Nanobody variants against a Rhodobacterales cold-shock protein

The starting design was a 123-residue nanobody (VHH) that sat across the exposed beta sheet of a cold-shock protein from Rhodobacterales, reaching its neighboring loops and a short helix.

Target sequence: MANGTVKWFNPGKGFGFIQPENGRKDVFLHISALERAGLSQIDDGQKVTFEIETGRDGRESAKDLELA

Starting binder sequence: EVQLVESGGGVVQPGGSLRLSCAASGFTVSTLLLYWYRQAAGIERELIASISTDGYTLYVDSVKGRFTISRDNSENTMYLQMNSLRAEDTGLYYCTADRIIEDGYSWEMKEYWGQGTLVTVSS

Here is the predicted structure of the unmutated complex.
């Protein structure tokens, strides 16, 4: 489980980034993670908890997203 | 350098179908976030469809169920299958790509645009 803050999210493009709490590399946030959490969008600056997974393209992405 | 070239535009009757192609060079399409935009005369460009690197697709409501975005990594090409075309679909169609570049602890995006291909839906 990781903690972070949504850096930005573009609902038209379907992605954004989370800035992790500990100053680590930004984590990719795909709209599918929001949908699984019951959200259609998320505001810049929203605090979240999440797990990090590596996708097929090698990108670290958020999953199991929850508002904090 | 990424270059995108659209093809497949033309004149079609209402209710008809067209398939647009977007051939990419310089980068493999599997590493890009890919989009179709359209622009009717006198209107700002409108994002209408997107496909992620993992193949997740999004559409605006006006095209949902009628248009299908797809990608063929072996041909390095993105497609837009347009069915049940309406007069309102007339416009210039652009393929675009976002290349996401990891730079230390942050991400940068570089945006690329094709030249556009004209679709005219008229009786």
């Amino acid at each position: 489980m990781a903690n972070g803050t949504v850096k930005w999210f573009n609902p038209g493009k379907g992605f954004g980034f989370i800035q992790p709490e500990n100053g680590r590399k930004d984590v990719f946030l795909h709209i599918s993670a929001l949908e699984r959490a019951g959200l259609s969008q998320i505001d810049d600056g929203q605090k979240v908890t999440f797990e990090i997974e590596t996708g097929r393209d090698g990108r670290e992405s958020a999953k199991d997203l929850e508002l904090a | 350098e990424v270059q995108l070239v659209e093809s497949g535009g033309g004149v079609v009757q209402p209710g008809g179908s067209l398939r647009l192609s977007c051939a990419a060079s310089g980068f493999t399409v599997s590493t890009l976030l890919l989009y179709w935009y359209r622009q009717a005369a006198g209107i700002e460009r409108e994002l209408i469809a997107s496909i992620s690197t993992d193949g997740y697709t999004l559409y605006v409501d006006s095209v949902k169920g009628r248009f299908t975005i797809s990608r063929d990594n072996s041909e390095n090409t993105m497609y837009l299958q347009m069915n049940s075309l309406r007069a309102e679909d007339t416009g210039l169609y652009y393929c675009t790509a976002d290349r996401i570049i990891e730079d230390g602890y942050s991400w940068e995006m570089k945006e690329y645009w094709g030249q556009g291909t004209l679709v005219t839906v008229s009786s």

Residues are numbered sequentially along each chain, without an antibody numbering scheme. Every structure and outcome here came from computational prediction, and none was measured at the bench.

At the center, the binder's Leu33 in CDR1 and Ile100, Trp107 and Met109 in CDR3 covered an aromatic patch formed by the target's Trp8, Phe15 and Phe17. In CDR2, Tyr56 and Leu58 leaned against the target's helix. Binder Asp98 and Glu102 formed salt bridges with target Lys13 and Lys25, respectively. Each candidate was made from the baseline, meaning the best design up to that point, and compared with it.

W107N replaced a CDR3 tryptophan that lay against target Phe17, Asp26 and Arg59 and hydrogen-bonded to the Asp26 backbone. This candidate was predicted to bind about as avidly as the baseline and was not kept. Asn107 retained only the Phe17 contact, which suggested that the large indole was dispensable here.

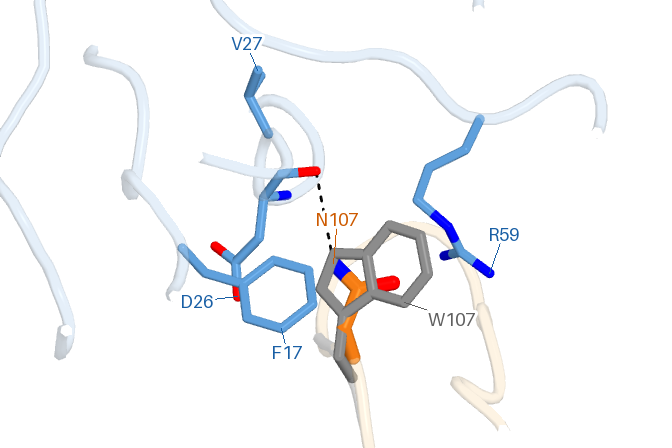
W107N is shown with the old side chain in gray, the new one in orange, and target Phe17, Asp26 and Arg59 in blue. Here and below, any dashes link polar atoms that lie close in one sampled model; the text follows the consensus of the predictions, so the two can differ.

S50W/M109Y changed a CDR2 serine that grazed target Gly12 and Lys13, along with the CDR3 methionine resting on target Trp8 and Phe15. The calculation returned a loss in affinity. Neither new residue could be placed reliably. Tryptophan may have crowded the target's loop, but the two effects could not be separated.

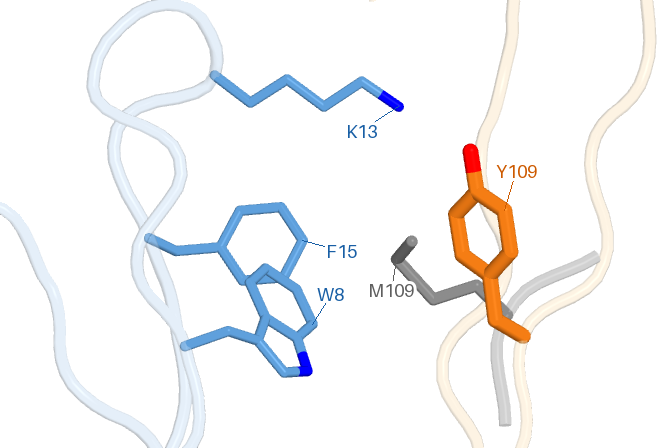
M109Y is laid onto the earlier design's pose beside target Trp8, Lys13 and Phe15.

T53R/W107R put arginines in place of CDR2 Thr53, at the fringe of target Asp57 and Arg59, and Trp107, over target Phe17, Asp26 and Arg59. The computed verdict was reduced binding. No dependable pose emerged, so repulsion from the target's Arg59 remained only a plausible explanation.

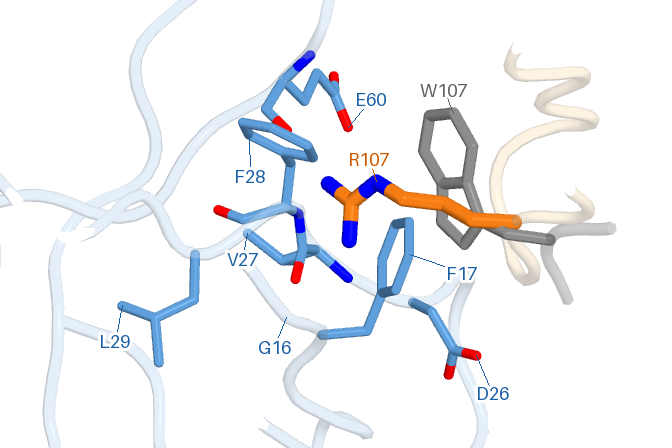
W107R is superimposed on the earlier design's pose near target Phe17, Asp26, Phe28 and Glu60.

Y105N altered a CDR3 tyrosine that rested against target Lys25 and paired, backbone to backbone, with Asp26. It was expected to raise affinity and became the baseline. Asn105 preserved both interactions and added a hydrogen bond to the backbone of target Gly23, while binder Trp107 picked up Lys25. A short amide probably suited this loop's exposed backbone better than a ring did.

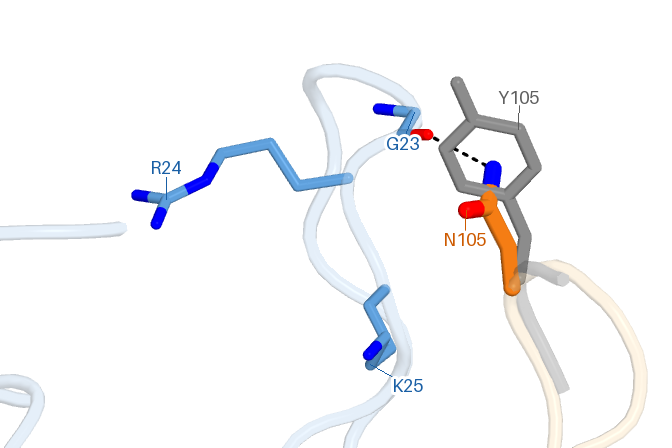
Y105N is shown beside target Gly23, Arg24 and Lys25.

Y56R exchanged the CDR2 tyrosine that lay on target His30 and Ile31 and hydrogen-bonded to Glu35. The resulting binder was predicted to bind less avidly than the baseline. The arginine's placement was uncertain. Although it could in principle pair with Glu35, it probably could not reproduce the packing of a flat ring.

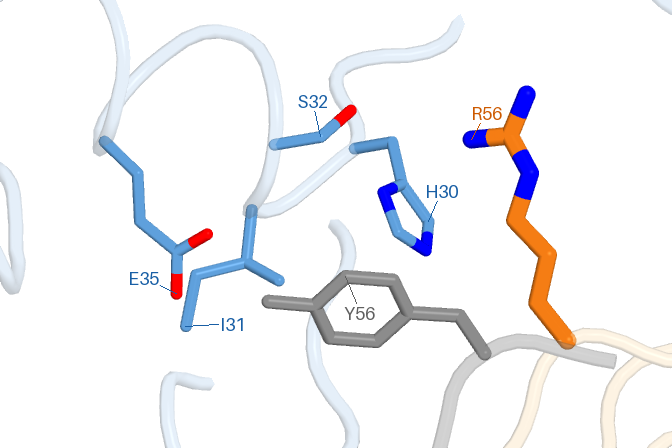
Y56R is shown with target His30, Ile31, Ser32 and Glu35.

L58Y/I100R changed two aliphatic residues, Leu58 against target Ile31 and Ile100 against target Phe15. The prediction was a large loss in affinity. There was no trustworthy pose to inspect. Burying a charge on the aromatic patch could have been costly, as could extra bulk beside the helix.

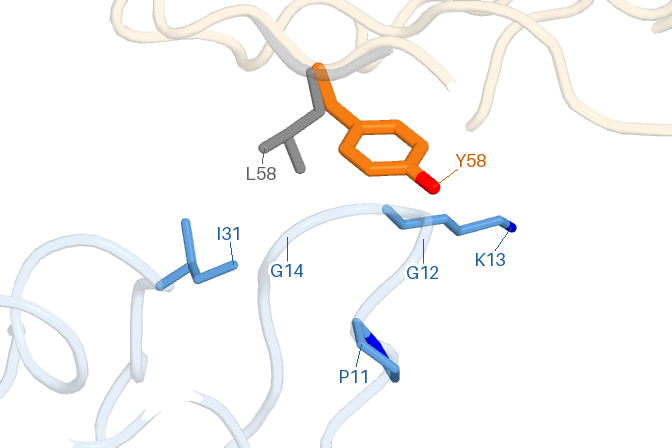
L58Y is laid onto the earlier design's pose near target Pro11 through Gly14 and Ile31.

M109W enlarged the CDR3 residue covering target Trp8 and Phe15. The modelled verdict was essentially unchanged binding, so methionine stayed. Trp109 touched the same rings. Elsewhere, new contacts appeared with target Lys13, Phe28 and His30 and the one with Gly12 disappeared, without evident net benefit.

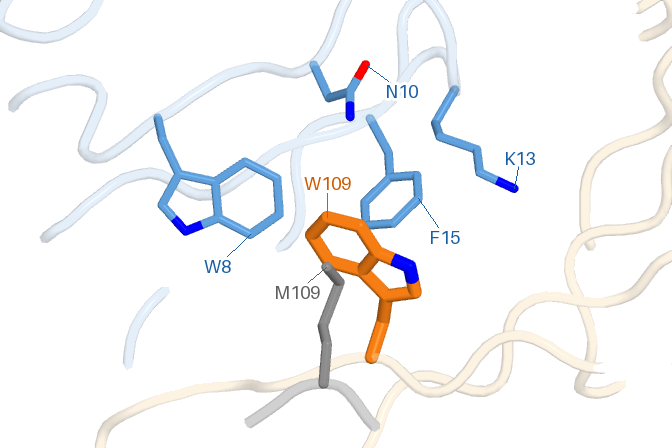
M109W is shown among target Trp8, Asn10, Lys13 and Phe15.

S106N lengthened a CDR3 serine that only brushed target Lys7 and Asp26. It was expected to lower affinity. Asn106 could not be positioned with confidence, and the serine's sparse contacts did not explain the loss.

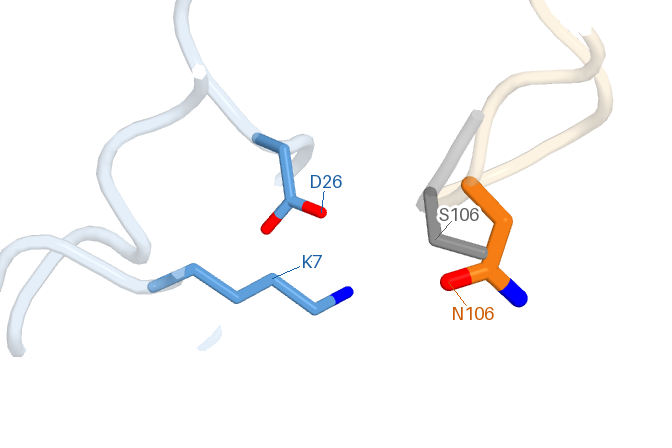
S106N is shown near target Lys7 and Asp26.

I100L moved the branch point of the CDR3 side chain sitting on target Phe15. This candidate was predicted to bind more avidly and became the baseline, with Asn105 retained. Leu100 reached target Phe15, Phe17, Phe28 and Arg59, although binder Trp107 let go of Lys25 and Met109 of Trp8. Branching farther from the backbone probably let the same volume settle more comfortably among the rings.

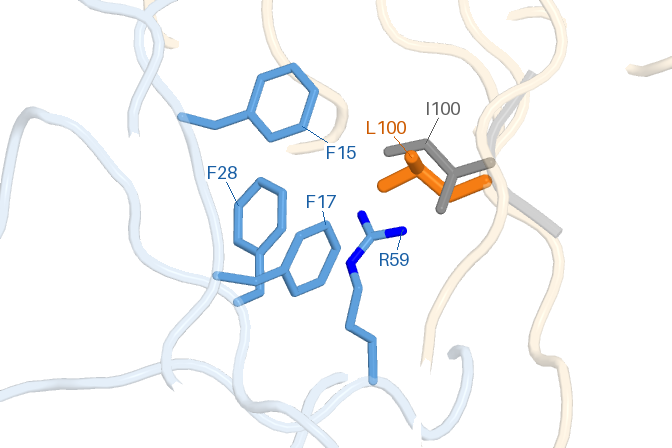
I100L is shown with target Phe15, Phe17, Phe28 and Arg59.

L33F introduced a ring at the CDR1 position that also touched target Phe15. The calculation gave a gain in affinity, and the replacement was carried forward. Phe33 spanned target Phe15 and Phe28, taking over the latter from Leu100. Among other shifts, binder Ser50 gained a hydrogen bond to the Gly12 backbone and Met109 recovered Trp8, while Thr53 lost a hydrogen bond to Arg59. The broader side chain seemed to cover the aromatic patch better.

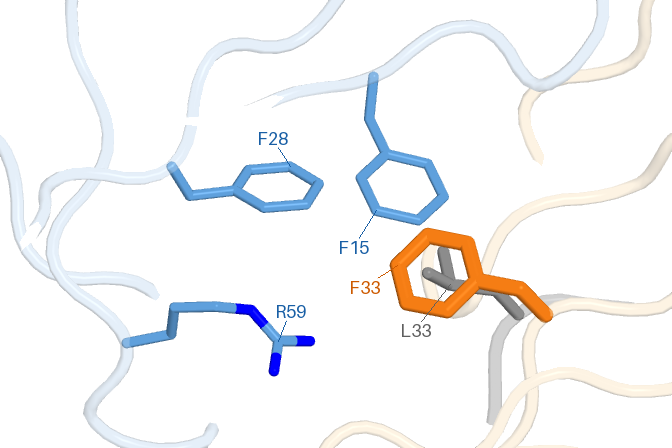
L33F is shown beside target Phe15, Phe28 and Arg59.

D103K reversed the charge of a CDR3 residue with no persistent target contact. The predicted verdict was about the same binding, and aspartate stayed. Lys103 found no lasting partner either, consistent with a position outside the interface.

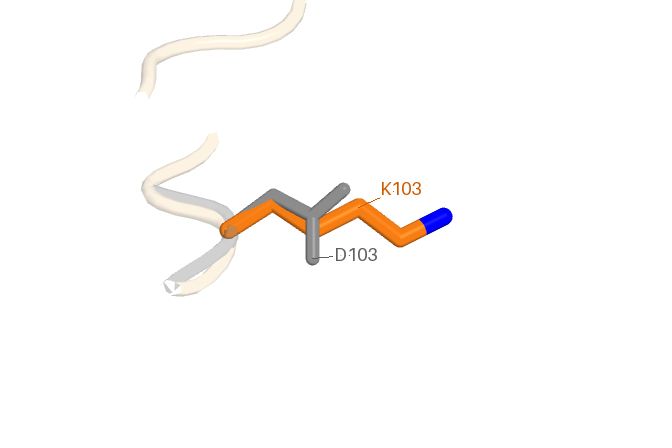
D103K is shown with no target residue close enough to draw.

E102Q/W107Q neutralized the glutamate paired with target Lys25 and replaced the tryptophan then lying on target Phe17 and Arg59. Together they were expected to lower affinity. Gln102 hardly reached Lys25, Gln107 contacted Phe17 and Asp26, and binder Leu58 came away from Ile31. Since an amide had been tolerated at 107, the missing salt bridge was the likelier cause, though E102Q was never tested alone.

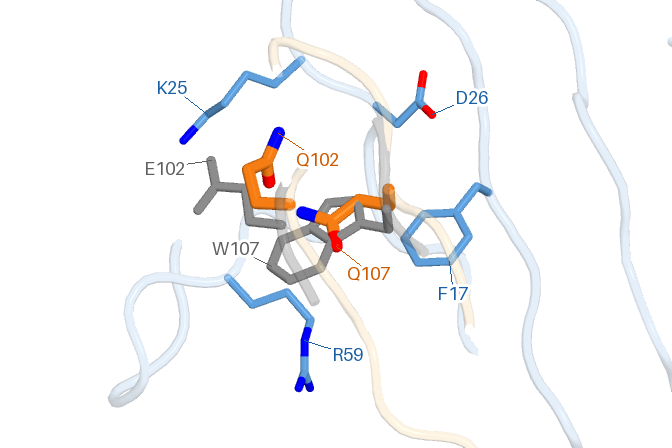
E102Q/W107Q is shown with target Phe17, Lys25, Asp26 and Arg59.

L100Y placed an aromatic side chain where leucine met target Phe15 and Phe17. This binder was predicted to bind far less avidly than the baseline. Tyr100 kept those partners and added Phe28 and Arg59, while binder Ser50 lost its hydrogen bond to Gly12. Touching more residues did not mean fitting better: the ring may have wedged the surfaces apart or buried its hydroxyl unfavorably.

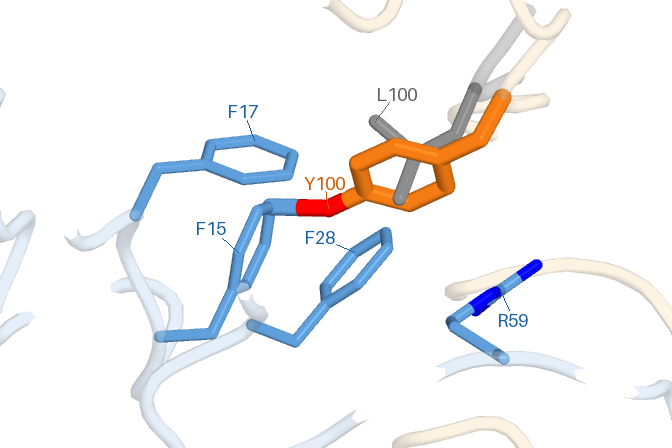
L100Y is shown among target Phe15, Phe17, Phe28 and Arg59.

L58I swapped the CDR2 leucine on target Ile31 for its isomer. The computation showed no real change in affinity, and leucine remained. Ile58 held the same contact, and binder Leu100 regained Phe28. Branching apparently mattered less here than at position 100.

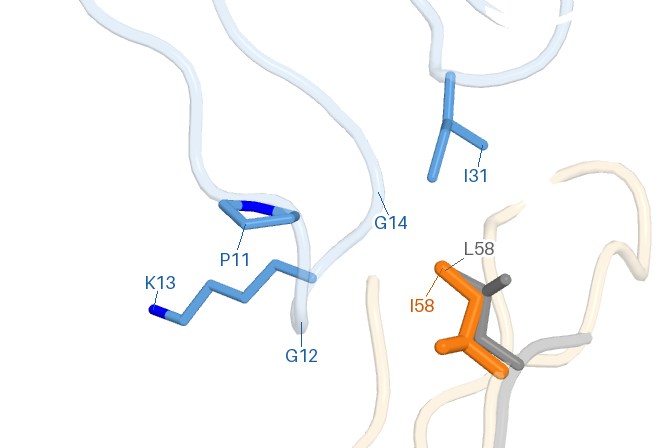
L58I is shown near target Pro11 through Gly14 and Ile31.

Y56S/L58F removed the ring that engaged target His30, Ile31 and Glu35, and added one in place of the nearby leucine on Ile31. The computed verdict was sharply reduced binding. No reliable arrangement was found. Losing the tyrosine's packing and hydrogen bond would agree with Y56R, but a ring at 58 had also featured in an earlier steep loss, so either could have contributed.

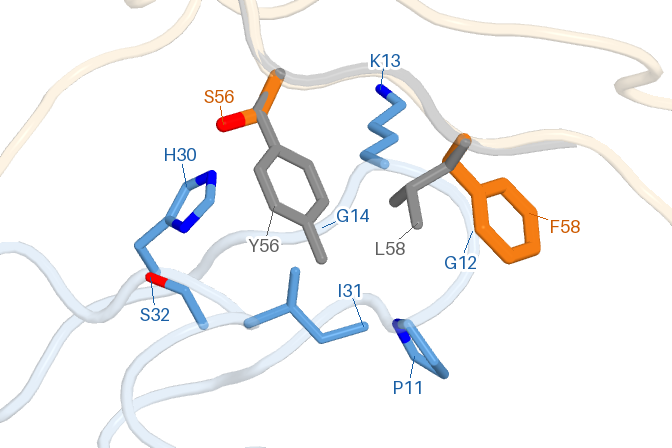
Y56S/L58F is overlaid on the earlier design's pose near target Pro11 through Gly14, His30, Ile31 and Ser32.

F33V shortened the CDR1 residue bridging target Phe15 and Phe28. It was expected to weaken binding. Val33 reached only Phe15, while binder Ser50 lost its bond to Gly12 and Leu100 its contact with Phe17. Valine was presumably too small to span the patch.

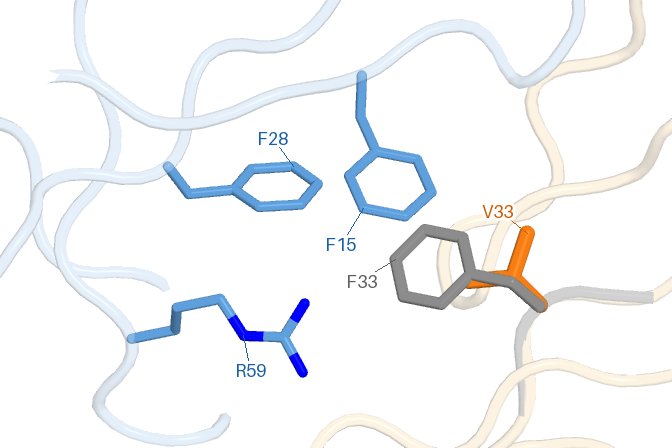
F33V is shown beside target Phe15, Phe28 and Arg59.

F33Q put a flexible, polar side chain at that same site over target Phe15 and Phe28. The candidate was predicted to bind less avidly than the baseline. Gln33 also held only Phe15, and binder Leu100 again left Phe17. Alongside leucine and valine, this suggested that position 33 benefited from a broad nonpolar face able to reach Phe28.

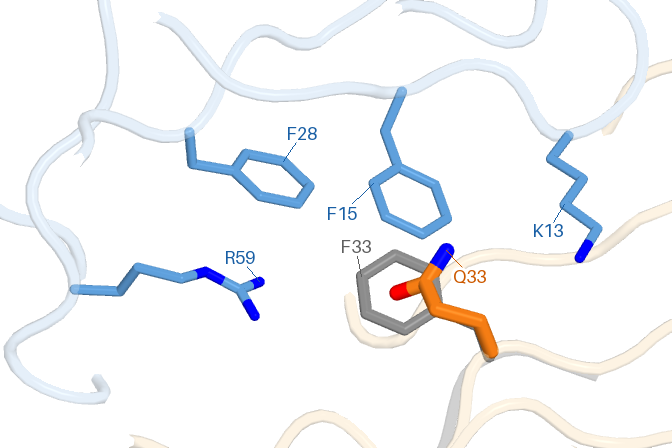
F33Q is shown with target Lys13, Phe15, Phe28 and Arg59.

V29F/M109V enlarged a CDR1 valine with no stable target contact and shortened the methionine on target Trp8 and Phe15. The prediction was a gain in affinity, and both replacements entered the baseline. Phe29 stayed off the target and Val109 kept both rings, while binder Leu100 traded Phe17 for Phe28 and Arg59. Phe29 might have steadied CDR1, or the compact valine might have allowed closer seating, but neither was tested alone.

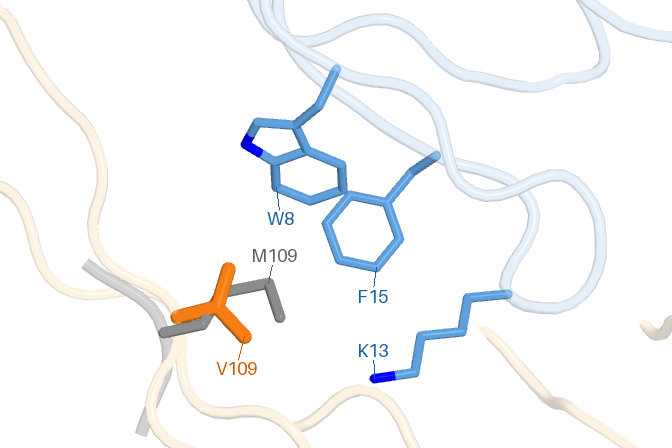
M109V is shown near target Trp8, Lys13 and Phe15.

L100W/N105Q enlarged both the leucine on target Phe15, Phe28 and Arg59 and the asparagine running along target Gly23 through Asp26. The pair was expected to lower affinity greatly. Gln105 lost the hydrogen bond to Gly23, although Trp100 added Phe17 and binder Glu111 formed a salt bridge with target Lys13. Excess bulk at 100 would fit the L100Y result, but the missing hydrogen bond may also have mattered.

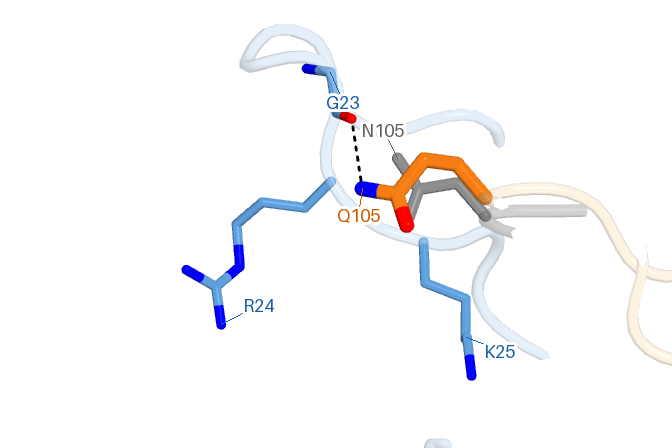
N105Q is shown beside target Gly23, Arg24 and Lys25.

The best design overall carried V29F/L33F/I100L/Y105N/M109V. It was predicted to bind far better than the start, and its interface was modelled with confidence.

Final binder sequence: EVQLVESGGGVVQPGGSLRLSCAASGFTFSTLFLYWYRQAAGIERELIASISTDGYTLYVDSVKGRFTISRDNSENTMYLQMNSLRAEDTGLYYCTADRLIEDGNSWEVKEYWGQGTLVTVSS

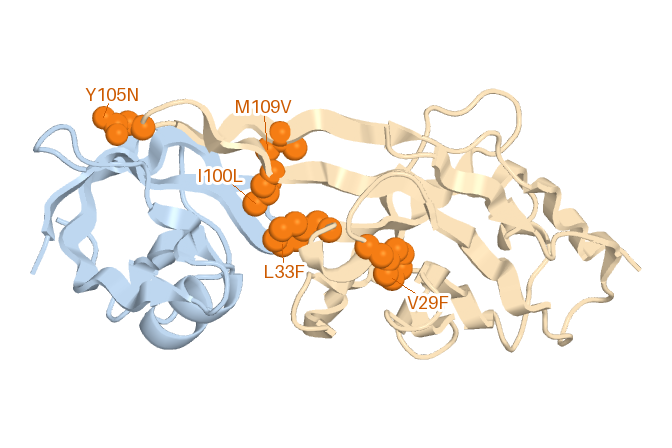
The final complex is shown with the target in pale blue, the binder in pale orange, and side chains that differ from the start as orange spheres.

Against this target, the predictions favored a closely fitted nonpolar cover for the aromatic sheet: phenylalanine at binder position 33 across target Phe15 and Phe28, leucine at 100 beside it, and a hydrophobic residue at 109 over Trp8 and Phe15. Valine at 109 was favored in combination with Phe29, while position 107 tolerated asparagine in place of tryptophan. Around this center, they favored binder Tyr56 and an aliphatic residue at 58 against the helix, Asn105 for the backbone of the Gly23 loop, and serine at 106. The acidic Asp98 and Glu102 remained paired with target Lys13 and Lys25, although neither contribution was isolated.

The predictions argued against a bulky ring at 100, a smaller or polar residue at 33, and giving up Tyr56. With less certainty, because the evidence came from paired replacements, they also discouraged rings at 58, tryptophan at 50, arginines at 53, 100 or 107, and neutralizing Glu102.